The starting design is a 72-residue minibinder that lays its first and third helices against a phage head-tail adaptor. All structures and outcomes here are computed, and none has been measured in an experiment.

Target: MSLPEVEVANYLANDEKLMQQMASLRIDKLSYAPVFTGTPDDAFIKASSAPWIRVTPIPGDDAIYSDDARLFEYPRVQVDFWIRKEKMAHLEELQQRITDTLYSHGFNRYYKDRYADPDLDGCLMVTANFEGFEMKGE

Starting design: NEERREFMLRMLKRFGPELLERLERVAKEKGDPVAMKKYRESKKIYKKLVKEKSVDGLMELAKAILRYLKSQ

Modelled complex:
């Protein structure tokens, strides 16, 4: 069974241009795509690992039980990425690449924000919400 | 919201051929001229609505096809 956060994480991790763009901004070298559907290990969570991406589901998708709503689903996910403050000039292009990648895979961005993450010195955390569209059942 | 409308148009255009193929398959299995006529008319309407970029029309067509397929 494929969950929307797993699908989205796979779309991002498999986009080579996005992964290369992220790697160009990172101090540490990684042998894997740092796209997670949960919290990474504590040893990973440091500024030198940024950027990395976290995908989480947004509960209560719009599967409404009206006559028409039984036909469609609108799965929703939150996509967060961390970026070092000194790389802030690249924030917008990275966010746009994530947005374009997910748009091509059927997920539309409907919310965008940006904050400093008080639990990780030296980084900004950028969050966005995405909504898909699926026919319900088969 | 224009971005969401464009997104929905894209998704309905992506799913439309699959729905029409399922409708065609049901029509062939039934061997019923009425069912085949429904398929041909739905395909004609789909092409028109795609050309017009009618999100509302494509949504209503998709609903009608899905309800019909569910009843089979």
């Amino acid at each position: 069974m494929s969950l929307p956060e797993v699908e989205v994480a796979n779309y991002l991790a498999n986009d080579e241009k996005l992964m290369q763009q992220m790697a160009s901004l990172r101090i540490d070298k990684l042998s894997y795509a740092p796209v997670f559907t949960g919290t990474p290990d504590d040893a990973f969570i440091k500024a030198s690992s940024a950027p990395w991406i976290r995908v989480t589901p947004i509960p209560g998708d719009d599967a409404i039980y009206s006559d028409d709503a039984r036909l469609f689903e609108y799965p929703r996910v939150q996509v967060d990425f961390w970026i070092r403050k000194e790389k802030m000039a690249h924030l917008e292009e990275l966010q746009q690449r994530i947005t374009d990648t997910l748009y091509s895979h059927g997920f539309n961005r409907y919310y965008k924000d940006r904050y400093a993450d008080p639990d990780l010195d030296g980084c900004l955390m950028v969050t966005a919400n995405f909504e898909g569209f699926e026919m319900k059942g088969e | 919201n224009e971005e969401r409308r464009e997104f929905m148009l894209r998704m309905l255009k992506r799913f439309g051929p699959e729905l029409l193929e399922r409708l065609e398959r049901v029509a062939k299995e039934k061997g019923d001229p009425v069912a085949m006529k429904k398929y041909r008319e739905s395909k004609k309407i789909y092409k028109k609505l795609v050309k017009e970029k009618s999100v509302d029309g494509l949504m209503e067509l998709a609903k009608a096809i899905l309800r019909y397929l569910k009843s089979q």

On binder helix 1, F7 lies across the target's Y103, G106, F107, N108 and G132, while M8, M11, L12 and F15 gather around target F133. Helix 3 covers target L71 and F72. Salt bridges join binder R4 to target E131 and binder K63 to target D68. Each variant is compared with the reference, the best design so far, and swaps are always in the binder.

## Positions 10 and 15

What do R10H and F15T do together? The variant underperforms in silico and binds in a different pose. H10 loses arginine's hydrogen bonds to the backbone of target Y103 and S104. T15 trades phenylalanine's contacts with target E134 and M135 for I64 and F72, and hydrogen-bonds to Y74.

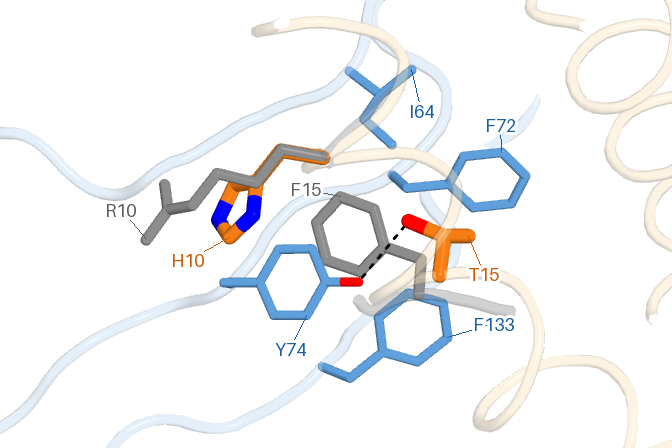
F15T and R10H near target I64, F72, Y74 and F133, with the old binder laid onto the new pose (old side chains gray, new orange, target blue). The close-ups each come from a single predicted structure, whose polar contacts are dashed; the text follows the consensus of the predictions, so the two can differ.

## Positions 3 and 15

How does E3Q fare with F15L? Predicted affinity is much lower, and no reliable pose emerges. E3 only grazes target N108, whereas F15 lies along F133, E134 and M135, so the smaller leucine is the likelier cause.

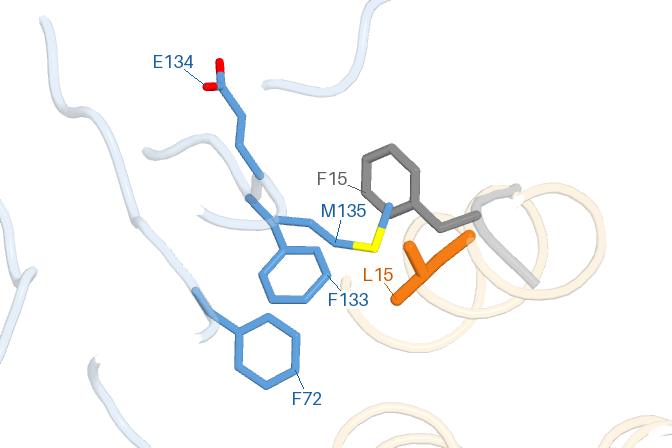
F15L laid onto the earlier pose, beside target F133, E134 and M135.

## Positions 6 and 59

What follows from E6Y and M59I? The variant scores far below the reference and cannot be placed with confidence. E6 hardly reaches target Y103, but M59 rests on F72, where branched isoleucine may fit less well than flexible methionine.

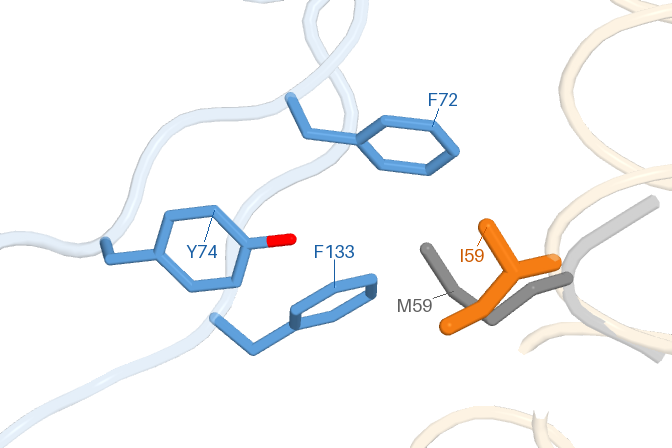
M59I near target F72, Y74 and F133.

## Positions 3 and 18

What about E3M with E18S? The modelled interaction gets weaker. Position 3 still just brushes target N108, and position 18 loses a faint touch on M135. Such marginal contacts do not explain the drop.

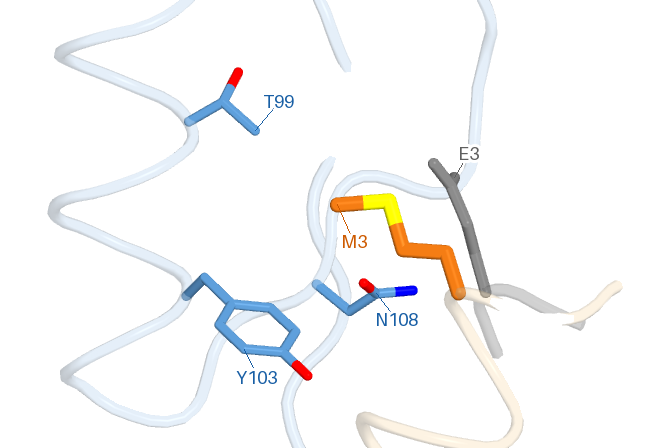
E3M near target T99, Y103 and N108.

## Positions 15 and 19

How do F15R and L19W compare? They score below the reference, with an uncertain pose. Both original residues lean on target M135, and a charge plus a bulky ring may be hard to fit there.

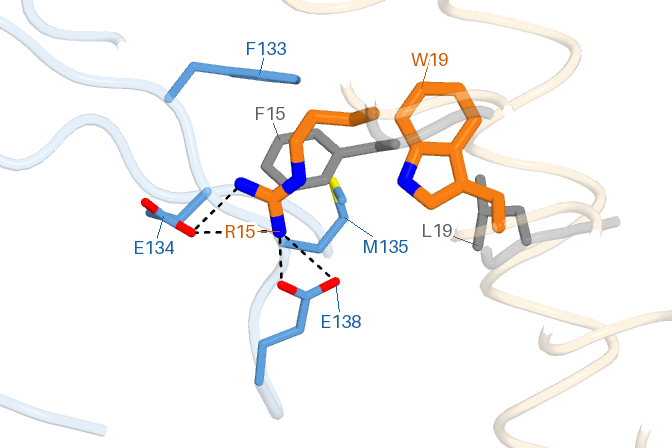
F15R and L19W near target F133, E134 and M135.

## Along helix 1

What happens with F7I, L12I, R14K and F15P? The variant badly underperforms in silico, with no dependable placement. It removes F7's broad contact around target Y103 and alters two residues on F133. Proline may also break the helix.

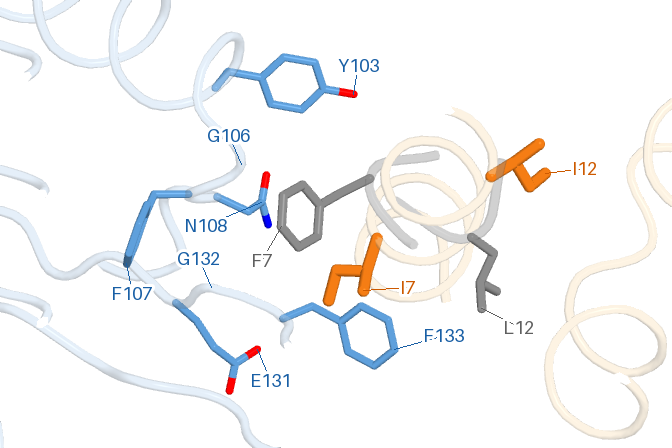
F7I and L12I laid onto the earlier pose, near target Y103, F107 and F133.

## Positions 6 and 12

Where do E6M and L12V lead? Predicted affinity is lower, and the pose is unresolved. E6 has little contact to lose, while valine may be too short to reach target F133 as L12 does.

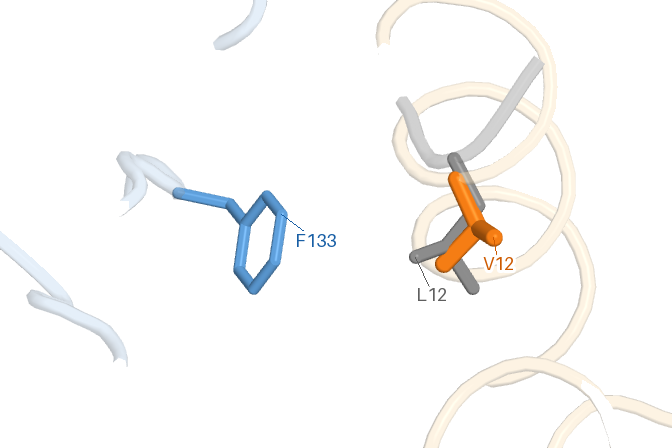
L12V beside target F133.

## Positions 10 and 70

What is the effect of R10F and K70R? The variant outperforms the reference in silico and replaces it. F10 gives up arginine's hydrogen bonds but stays against target Y103, a natural partner for a ring. Where lysine barely reached target R70, the binder's new arginine hydrogen-bonds to its backbone and rests on L71.

Elsewhere, binder R14 bonds to the target's S104 backbone, F15 reaches target F72, and R22 pairs with target E138. Neither swap can be credited alone.

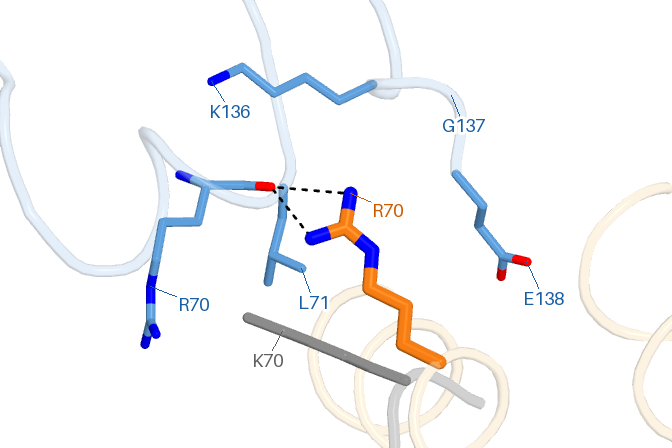
K70R near target R70, L71 and E138.

## Positions 7 and 70

What comes of F7Y with R70L? The modelled interaction gets much weaker, even though Y7 adds hydrogen bonds to the backbone of target G106, E131 and F133. Y7 loses target F107, and L70 drops the backbone bond and scarcely touches target L71. Salt bridges to target D68 and E138 also vanish, as does binder F15's contact with F72.

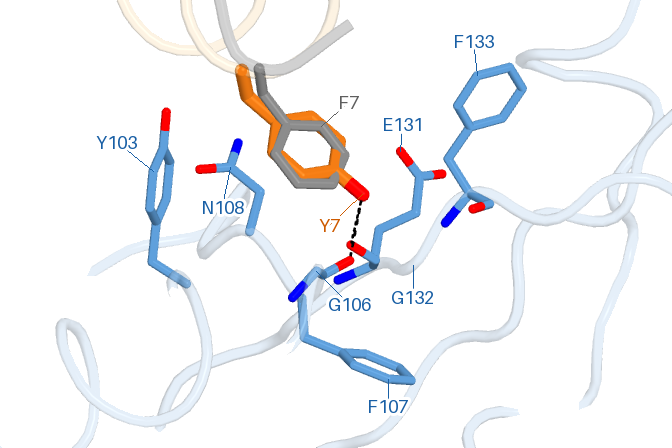
F7Y among target Y103, G106, E131 and F133.

## Positions 4, 10, 11 and 70

How do R4A, F10E, M11K and R70V perform? They score far below the reference, without a credible pose. Charges replace nonpolar side chains on target Y103 and F133, which is probably costly. Alanine cannot pair with target E131, nor can valine supply arginine's hydrogen bond.

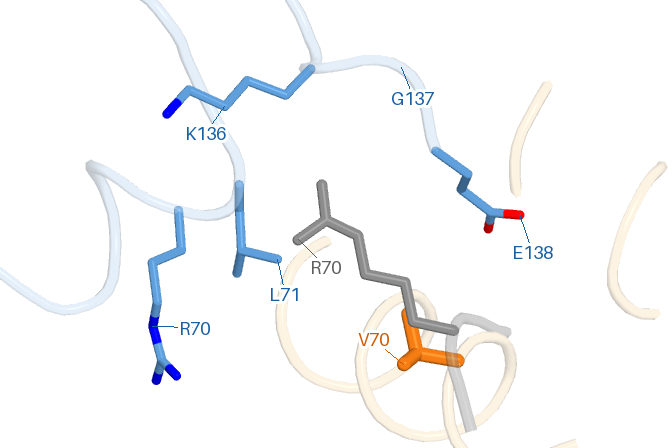
R70V laid onto the earlier pose, near target R70 and L71.

## Positions 19 and 67

And L19G with R67F? Predicted affinity is far lower, and the binder finds no settled position. Glycine leaves no side chain for target M135, and phenylalanine cannot form the salt bridge that binder R67 makes with target D67 in the reference.

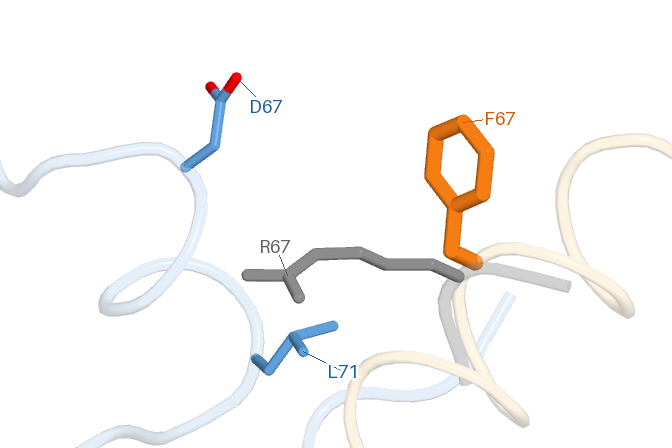
R67F near target D67 and L71.

## Positions 12, 15, 64 and 69

What do L12H, F15Q, A64S and L69I bring? The modelled interaction gets stronger, and this variant becomes the reference. H12 keeps leucine's contact with target F133 and adds M135. Q15 covers less surface than phenylalanine but hydrogen-bonds to the backbone of both residues, suggesting that this loop welcomes a well-placed amide. Positions 64 and 69 make no lasting target contact before or after, though an indirect effect is possible.

Binder A62 now meets target F72 and M135. The gain comes despite binder F7, R22 and L66 losing contacts with target F133, E138 and M135 respectively, and despite the two chains' R70 charges drawing close.

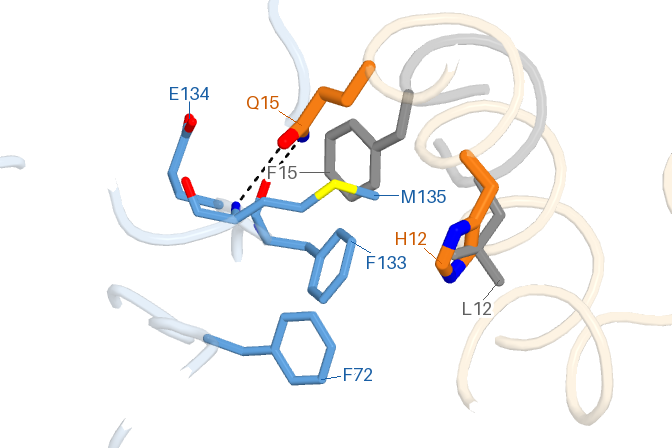
F15Q and L12H near target F72, F133 and M135.

## Positions 7 and 19

What results from F7R and L19F? The variant falls far below the reference in silico, with no trustworthy pose. Arginine brings charge to the target's Y103–N108 patch, and phenylalanine may crowd M135.

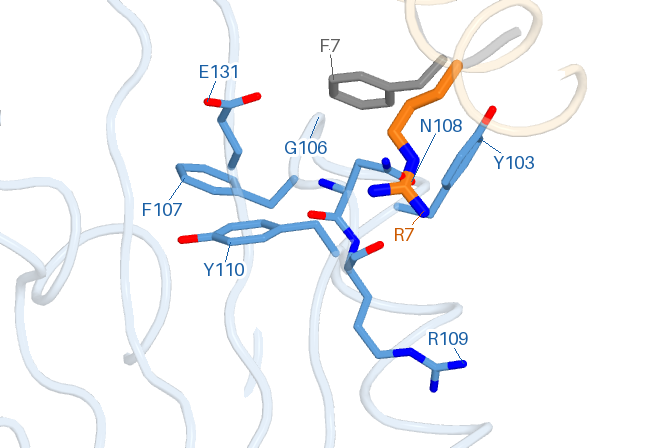
F7R laid onto the earlier pose, near target Y103, F107 and N108.

## Positions 59 and 67

How does M59I do alongside R67M? Predicted affinity is much lower. I59 keeps target F72 but loses methionine's reach to F133. M67 forfeits the salt bridge to target D67 and most of the contact with L71.

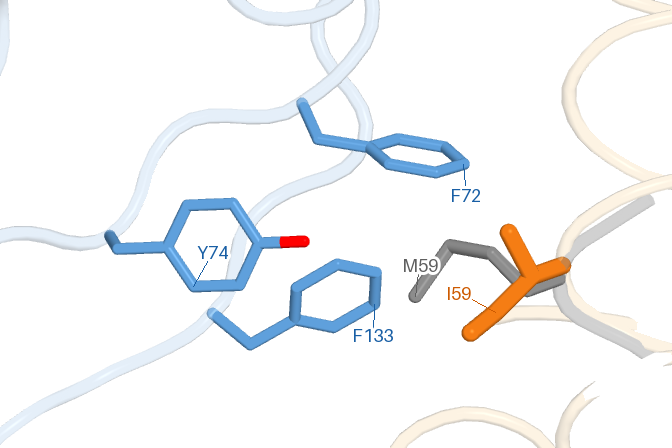
M59I beside target F72, Y74 and F133.

## Positions 7, 14, 19 and 63

What do F7H, R14Y, L19Q and K63V change? The modelled interaction weakens sharply, and the pose becomes uncertain. More polar side chains replace those on target Y103 and M135, while the residues bonding to target S104 and D68 are gone.

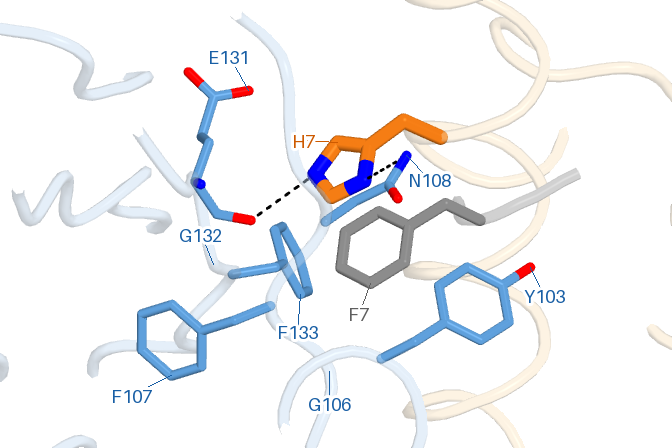
F7H near target Y103, F107 and N108.

## Positions 15, 22, 62 and 70

How does the binder take Q15H, R22H, A62K and R70F? It scores far below the reference and has no convincing pose. Three swaps replace residues that hydrogen-bond to target backbone at F133, M135, K136 and R70. Lysine may also overfill alanine's space between target F72 and M135.

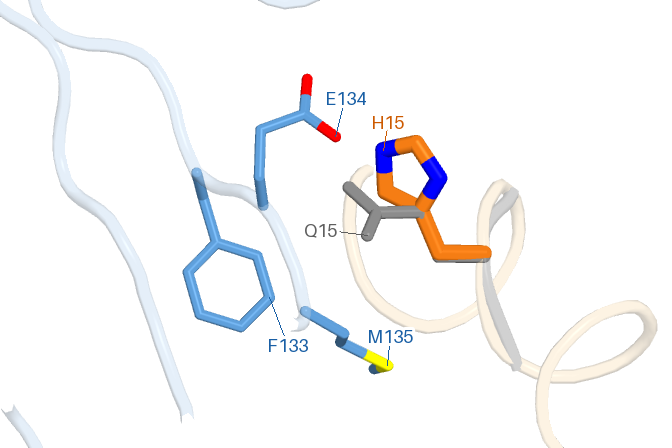
Q15H laid onto the earlier pose, beside target F133, E134 and M135.

## Positions 11 and 59

What about M11T and M59W? The pair underperforms heavily in silico, leaving the placement in doubt. Both methionines touch target F133; threonine may be too short and tryptophan too bulky to stand in.

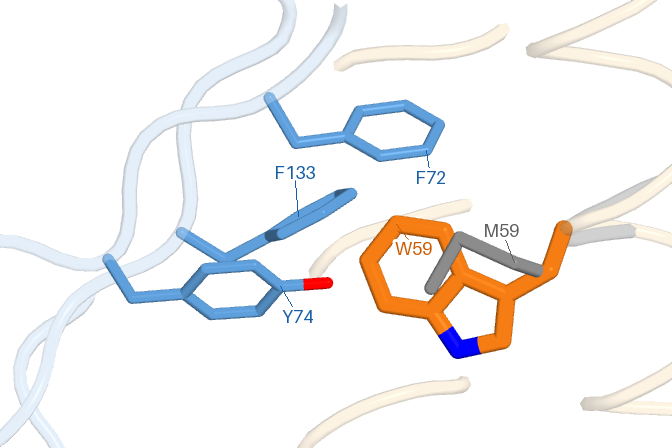
M59W laid onto the earlier pose, near target F72, Y74 and F133.

## Four arginines

Where do R4A, R14Q, R22F and R67Y leave the design? Predicted affinity is far lower, with no firm pose. The arginines supply salt bridges to target E131 and D67 and backbone bonds to S104 and K136, and losing them together plausibly loosens the interface's rim.

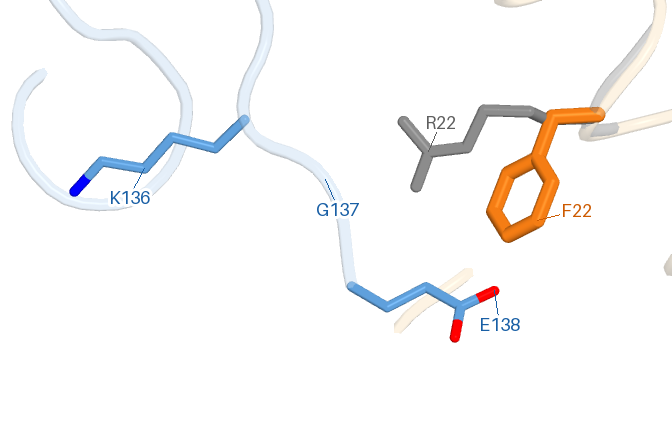
R22F laid onto the earlier pose, near target K136, G137 and E138.

## Positions 4 and 66

What happens with R4Q and L66A? The modelled interaction gets much weaker. Q4 exchanges the salt bridge with target E131 for a hydrogen bond to N108. A66 still touches target L71 but no longer reaches F72.

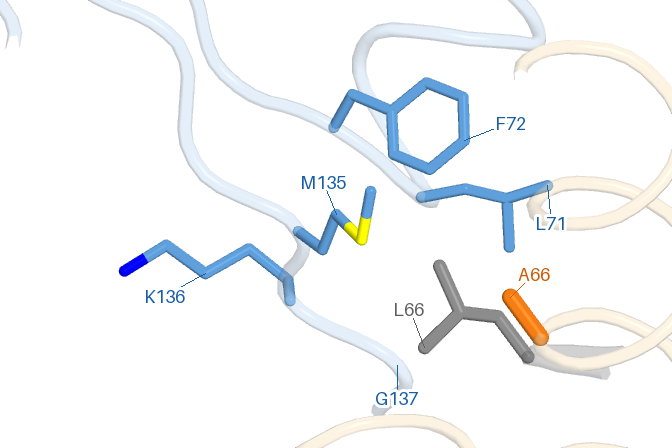
L66A near target L71, F72 and M135.

## The resulting design

The best design carries R10F, L12H, F15Q, A64S, L69I and K70R. It scores far above the start, with a confidently predicted interface.

Final design: NEERREFMLFMHKRQGPELLERLERVAKEKGDPVAMKKYRESKKIYKKLVKEKSVDGLMELAKSILRYIRSQ

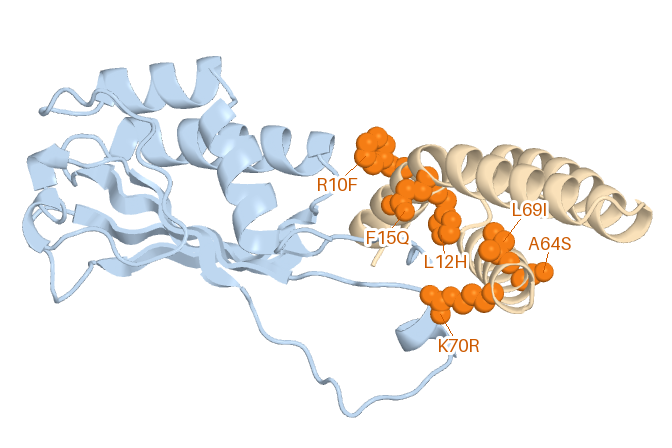
The whole final complex, with the target pale blue, the binder pale orange and side chains that differ from the start as orange spheres.

## What the target wants

Because swaps come in groups, preferences at single positions are inferences. The predictions favor a largely nonpolar core: binder F7 and F10 on target Y103, M8, M11 and M59 on F133, L19 on M135, and L66 on L71 and F72, with a small residue at 62. Beside the target's F133–M135 loop, they favor H12 together with Q15, whose amide bonds to the backbone.

Around that core, they favor long, positive side chains. Binder R4, K63 and R67 pair with target E131, D68 and D67, while binder R14, R22 and R70 hydrogen-bond to target backbone. They argue against replacing F7, putting charge in the core, changing the size or shape of its closely fitted side chains, and giving up the rim's salt bridges.